User: The target is the bacterial protein BH2153: MLKIEMLTVETVGALKPLLLELADYHNQTALNFRGLYPLVCADEKIRTLQRGISAGKTVAAVLAVDHAWKGFCVFSHTDVCGSIDYLYIRQELRGQGAGKMLMQWMLERLERLPLKLLELKVVCGNTEAERFYEHYGFAARTITMAKELK

The starting minibinder is: GKVFEVLELRSDNTDGATYSVKQVRKKVDGKNAYLLRLYVKDKNGKEDLIFAATFSDSDEGKEVPFNVKDTSGNKVYLKVKLKDDN

Folding the sequences together gives this model.
């Protein structure tokens, strides 16, 4: 049984295992900078989520499959711009429409806000994610360049 | 309210790690949600969260098994039941 449950300041910390999995997935998928995911540790990411939820600017939800947390999504917004900060599904659920369920759940909520633009980032080389987001009308607008410093 | 009863908790870990279950009850959309968290604690006392699950009031009495991997890749078997606190 699939359920999407909104998270609170008190419950969002339980995303830590999935955040670590997402970082590992990025390290496996990225064309460049493998080994640098995450740049910010999971505990700091959780603190940022807690602050955003408390401020009413961030919404986080988990996908529970037979009770177990197996995916999650996060979006944030300002007065005019929304951001999809995270969308992750464990490998065993891919190809079953779980990503679509989470995307639609977020879009239903974001579309009620007076936003002009939705943005997200895709790890360079993740062509599956690029195609997925293009299906929902996203297109490349800018490119973020990075250089590792020693 | 309701609490988790841990029916089984076992692992193939041979390094002296222990496992603990913690719970949180919250209301989500006006309904009770019972969050189960599974931690691994190494021999030095460091705790890491490795698994989470959510139950509702309608899940009371159901025995639910989980197969989990800890941070070192060890297999952990957890079986729980949500029951009344009395």

Advisor: Every structure and outcome here is a computed prediction, with nothing measured in a lab.

User: Does the binder replacement L35R undermine what the starting design does well?

Advisor: Yes, predicted binding is far weaker. L35, on the binder's third strand, rests against target T11, A14 and W69. With arginine there, the binder has no reliable placement, probably because a long, charged side chain suits this largely nonpolar patch poorly. The start remains the working design.

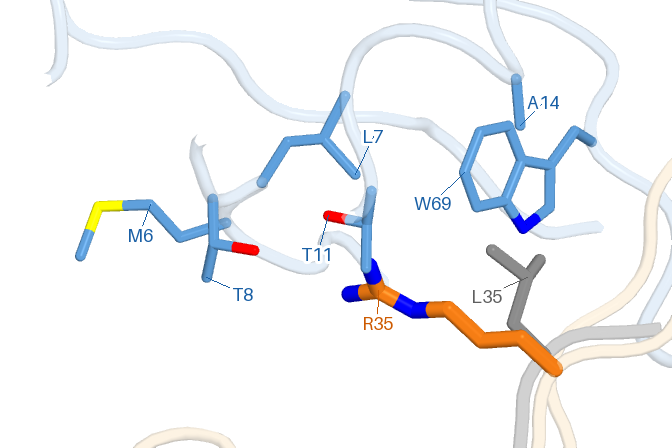
L35R overlaid on the earlier pose near target T11, A14 and W69, with the old side chain gray, the new one orange and target residues blue. Only one of the repeated predictions is pictured each time, with dashes for its possible hydrogen bonds; the discussion ignores those that don't recur across predictions.

User: What would you expect L49I+T54S to do to binding strength?

Advisor: Probably strengthen it. Both sit on the fourth strand. Binder L49 touches target A14 and P17, whereas isoleucine touches A14 and K16, and binder D48 gains a salt bridge to that lysine. Binder S54 keeps threonine's hydrogen bonds to target E5, W69 and H67 but, lacking the methyl group, stops packing against E5. Neither replacement can be credited alone, and both enter the working design.

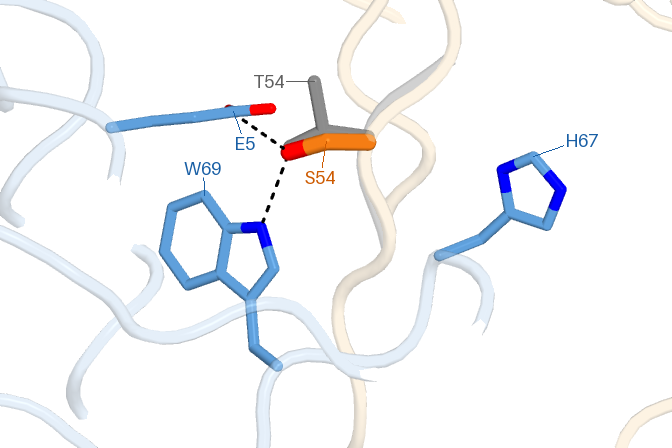
T54S with target E5, H67 and W69.

User: Tell me whether V24I+I49L affects binding.

Advisor: It doesn't appear to in the predictions. On the second strand, I24 reaches target E10 and T11, where valine has no lasting contact. Restoring L49 trades target K16 for P17, and binder D48 loses its salt bridge. The effects may cancel, or each may be small. Neither replacement is kept.

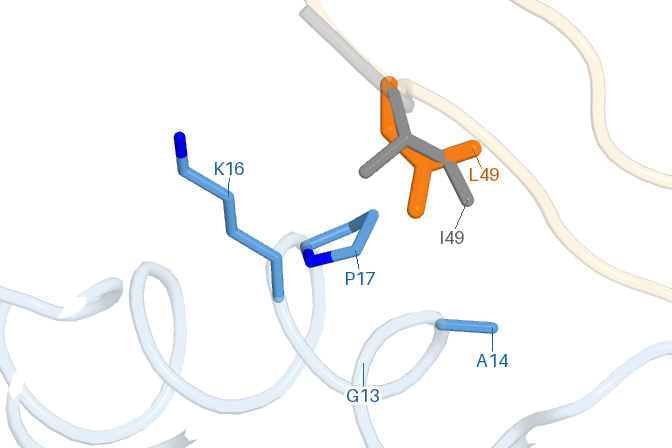
I49L with target A14, K16 and P17.

User: Does I49W+S54H undermine the working design?

Advisor: Yes, it is predicted to bind far worse, with no dependable bound arrangement. Tryptophan may crowd the target helix at A14 and K16, or histidine may not fit where serine bonds to target E5 and W69. Either could be responsible, and both are dropped.

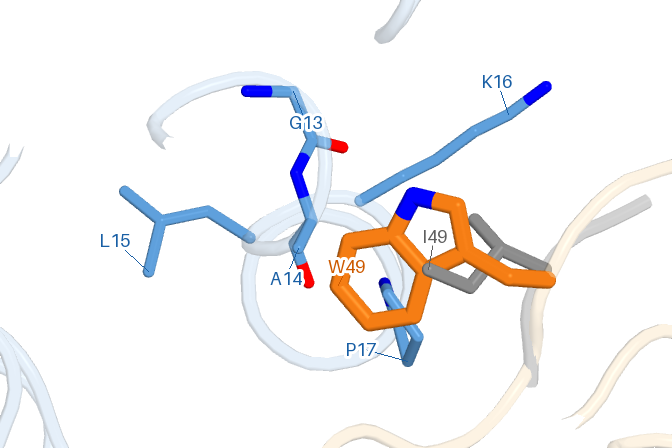
I49W overlaid on the earlier pose near target A14, K16 and P17.

User: What should K26Y do to the strength of binding?

Advisor: The prediction is that it strengthens it. K26, on the second strand, only grazes target T8 and T11. Tyrosine lies against target E5 and T11 and hydrogen-bonds to E5, while binder L35 picks up contact with target A14. A ring for packing, tipped with a hydroxyl for the carboxylate, seems to suit this spot. Y26 joins the working design.

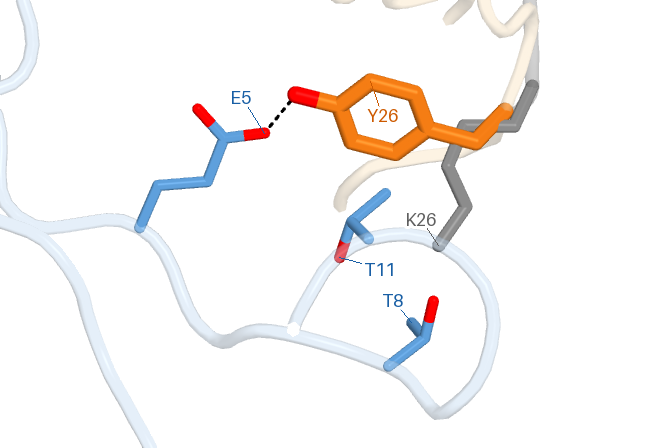
K26Y with target E5, T8 and T11.

User: Does V28N+N67D affect how the binder binds?

Advisor: Not appreciably, as modelled. Binder position 28, on the second strand, touches target E5 as either valine or asparagine. Position 67, on the fifth, makes no consistent target contact in either form. The working design is unchanged.

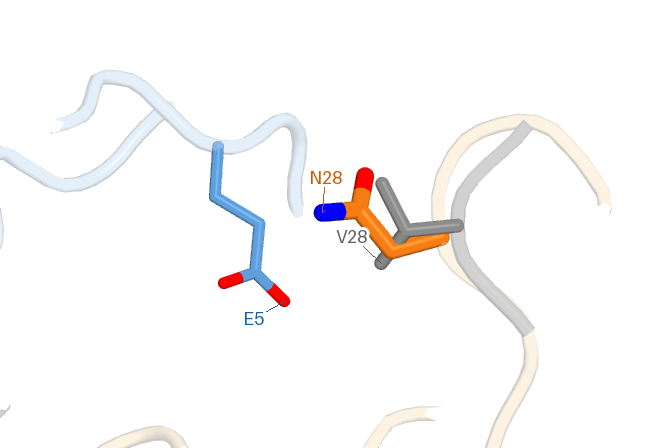
V28N with target E5.

User: Does A52S+F55Y compromise what already works?

Advisor: Yes, computed binding falls sharply, so neither is kept. On the fourth strand, S52 retains alanine's backbone pairing and packing with target W69 and adds a hydrogen bond to the backbone of target A14. Binder Y55 touches target H67 as phenylalanine does. These contacts don't explain the loss, though burying new hydroxyls could be costly.

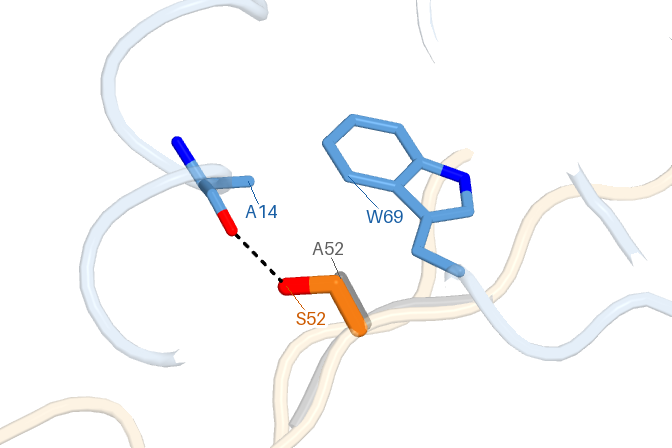
A52S with target A14 and W69.

User: What do you expect from A53Y?

Advisor: Much weaker predicted binding. Binder A53 sits against target H67, between two residues that pair with the target's backbone. With tyrosine, no convincing complex emerges, suggesting that the ring has too little room. Alanine stays.

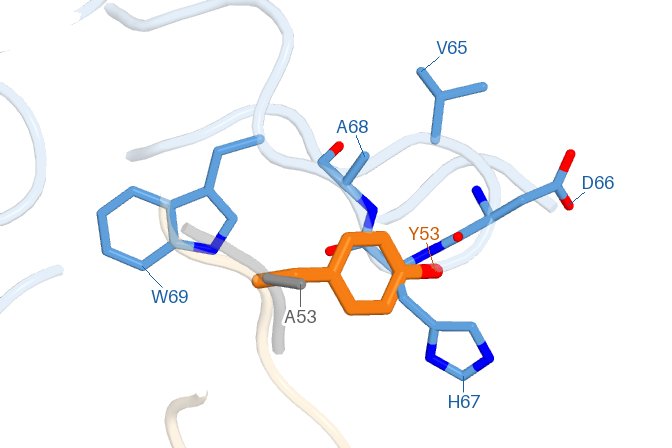
A53Y overlaid on the earlier pose near target D66, H67 and A68.

User: Tell me whether V24L changes binding.

Advisor: The predictions suggest not. Binder V24 just brushes target T11, while the longer leucine leans on target E10. That contact brings no evident benefit, and valine stays.

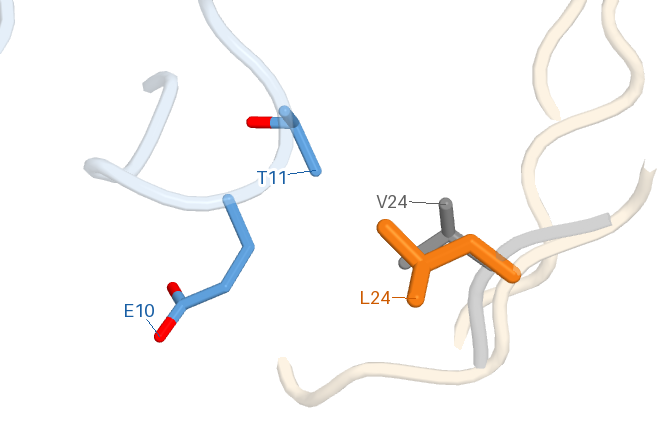
V24L with target E10 and T11.

User: Does E8D+V28N set the working design back?

Advisor: No, it is predicted to keep pace. Binder position 8, on the first strand, has no stable target contact with either acid, and N28 takes over valine's contact with target E5. Neither is carried forward.

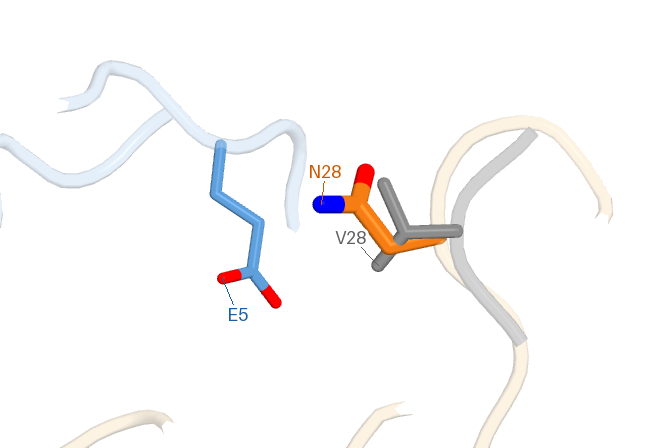
V28N beside target E5.

User: What would V28N+K81R do to binding strength, if anything?

Advisor: Probably nothing, going by the prediction. Binder N28 again meets target E5 as valine does, and neither lysine nor arginine at 81, on the sixth strand, engages the target. The working design stands.

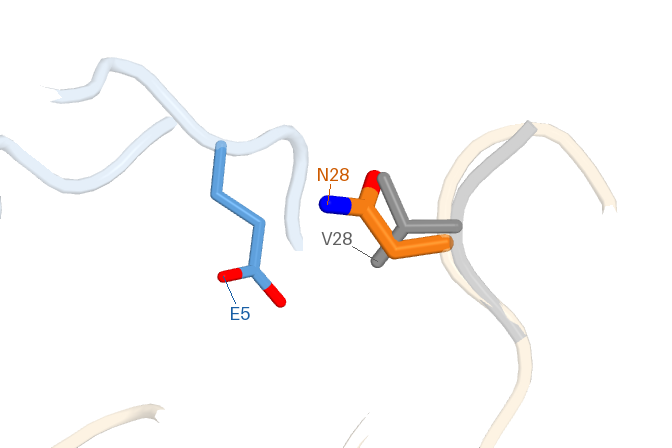
The V28N replacement and target E5.

User: Does I50V+F55Q have an effect on binding?

Advisor: It seems to: modelled binding weakens greatly. Binder position 50, on the fourth strand, only skims target P17 before and after. Q55 still touches target H67, but binder A53 loses its contact with that histidine, while S54 gains one with target W69. Phenylalanine may support the packing around H67 better than flexible, polar glutamine, although this pair doesn't isolate it. Both are discarded.

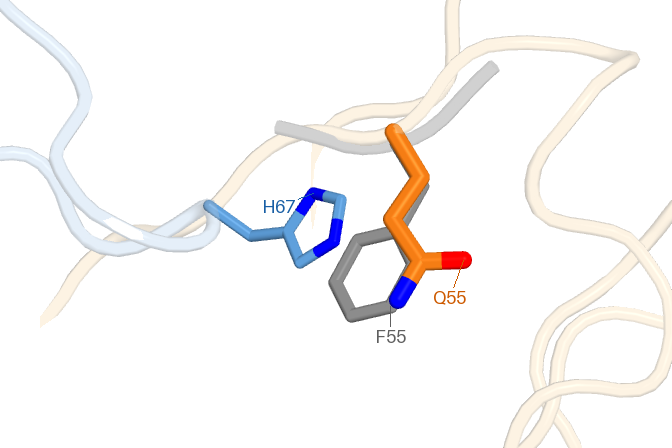
F55Q with target H67.

User: Does V28N+A33G undermine the interface?

Advisor: No, predicted binding holds level. Here binder N28 hydrogen-bonds to target E5, where valine simply packs. Glycine at 33, on the third strand, gives up alanine's faint touch on E5, and binder S54 gains packing with target W69. With no net benefit, neither is adopted.

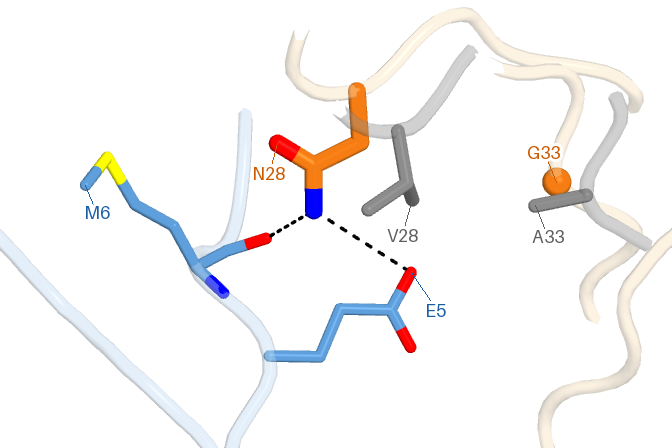
V28N+A33G with target E5 and M6.

User: How would you expect Y26M+D59N to change binding?

Advisor: I would expect it to weaken. Binder M26 keeps contact with target T11 but loses tyrosine's packing and hydrogen bond with target E5. Binder loop position 59 touches target H67 either way. Losing E5 is a plausible cause, though removing aspartate's charge may also matter. Y26 and D59 stay.

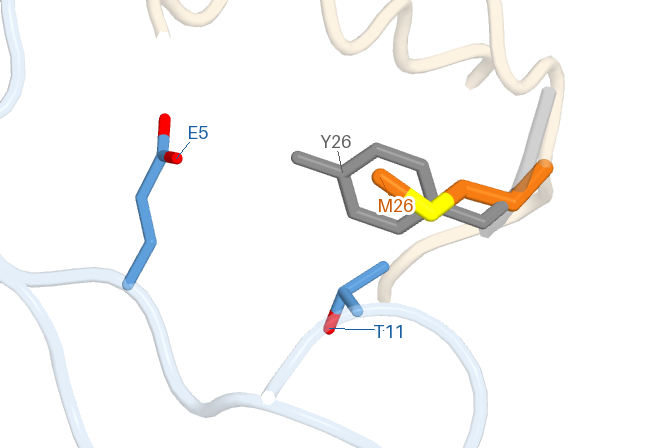
Y26M with target E5 and T11.

User: Tell me whether A53Q affects binding.

Advisor: It seems to: predicted binding is far poorer. Alanine fits against target H67, but with glutamine the binder cannot be placed reliably. Since a flexible amide fares as badly as tyrosine, size is the likely problem. A53 is retained.

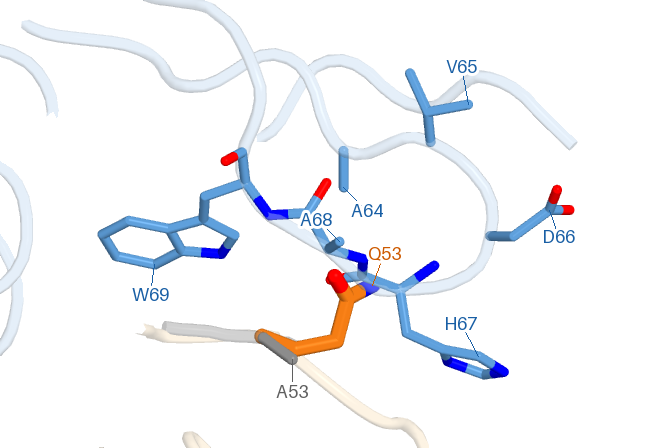
A53Q overlaid on the earlier pose near target D66, H67 and A68.

User: Does V28N alone undercut the working design?

Advisor: No, it keeps pace in the predictions. Both side chains rest on target E5, so this position appears to accept a modest polar or nonpolar residue equally. Valine remains.

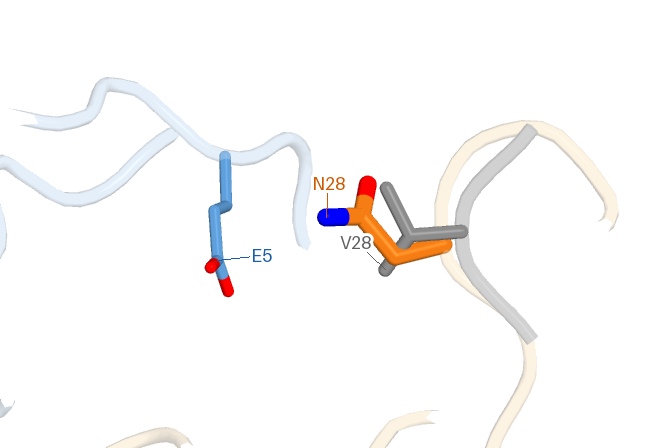
V28N next to target E5.

User: What would you expect of A52S+V64P?

Advisor: Probably weaker binding, as computed. Binder S52 again keeps its contacts with target W69 and adds a bond to the backbone of target A14. P64, on the fifth strand, retains valine's contact with target H67. The contacts leave the drop unexplained, but proline lacks a backbone NH and could disturb the strand. Both designs containing A52S lose ground, which casts suspicion on serine without isolating it. Neither replacement is kept.

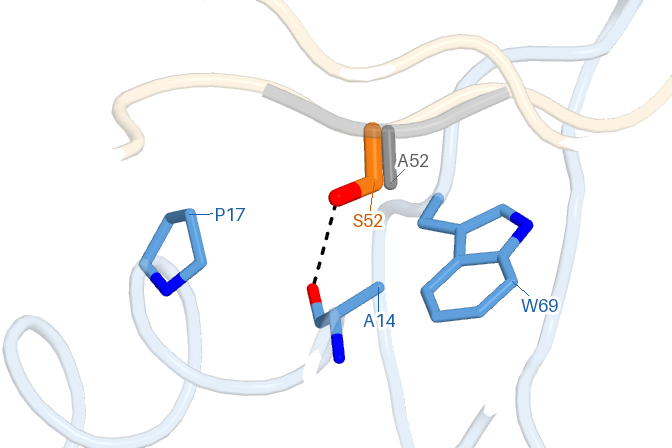
A52S with target A14, P17 and W69.

User: Which design is best overall?

Advisor: The one carrying K26Y+L49I+T54S, which has a confidently modelled interface and is predicted to bind far better than the start: GKVFEVLELRSDNTDGATYSVKQVRYKVDGKNAYLLRLYVKDKNGKEDIIFAASFSDSDEGKEVPFNVKDTSGNKVYLKVKLKDDN

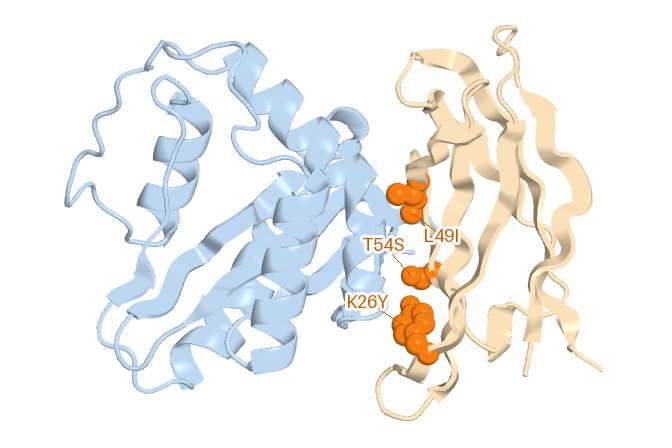
The whole final complex, with the target pale blue, the binder pale orange and side chains that differ from the start as orange spheres.

User: What does this target want from a binder?

Advisor: The predictions favor a strand that pairs its backbone with target W69 and H67 through binder positions 52 and 54. The best design has small side chains here: A52, A53 and S54, whose hydroxyl can bond to target E5 and W69. Around them, binder F51, F55, D59, V64 and F66 cover target H67 and A68.

Against the target's helical surface, they favor nonpolar L35 by T11 and A14, and an aliphatic residue at 49. Isoleucine there comes with a salt bridge from binder D48 to target K16, though its separate value is unclear. The clearest single gain is tyrosine at 26, which spans target E5 and T11 and hydrogen-bonds to E5. The replacements at binder positions 8, 24, 28, 33, 67 and 81 show little predicted effect.

The predictions argue most directly against arginine at 35 and large residues at 53. From paired replacements only, they also advise caution with bulky rings at 49 or 54, added polarity at 52 or 55, methionine at 26 and proline at 64.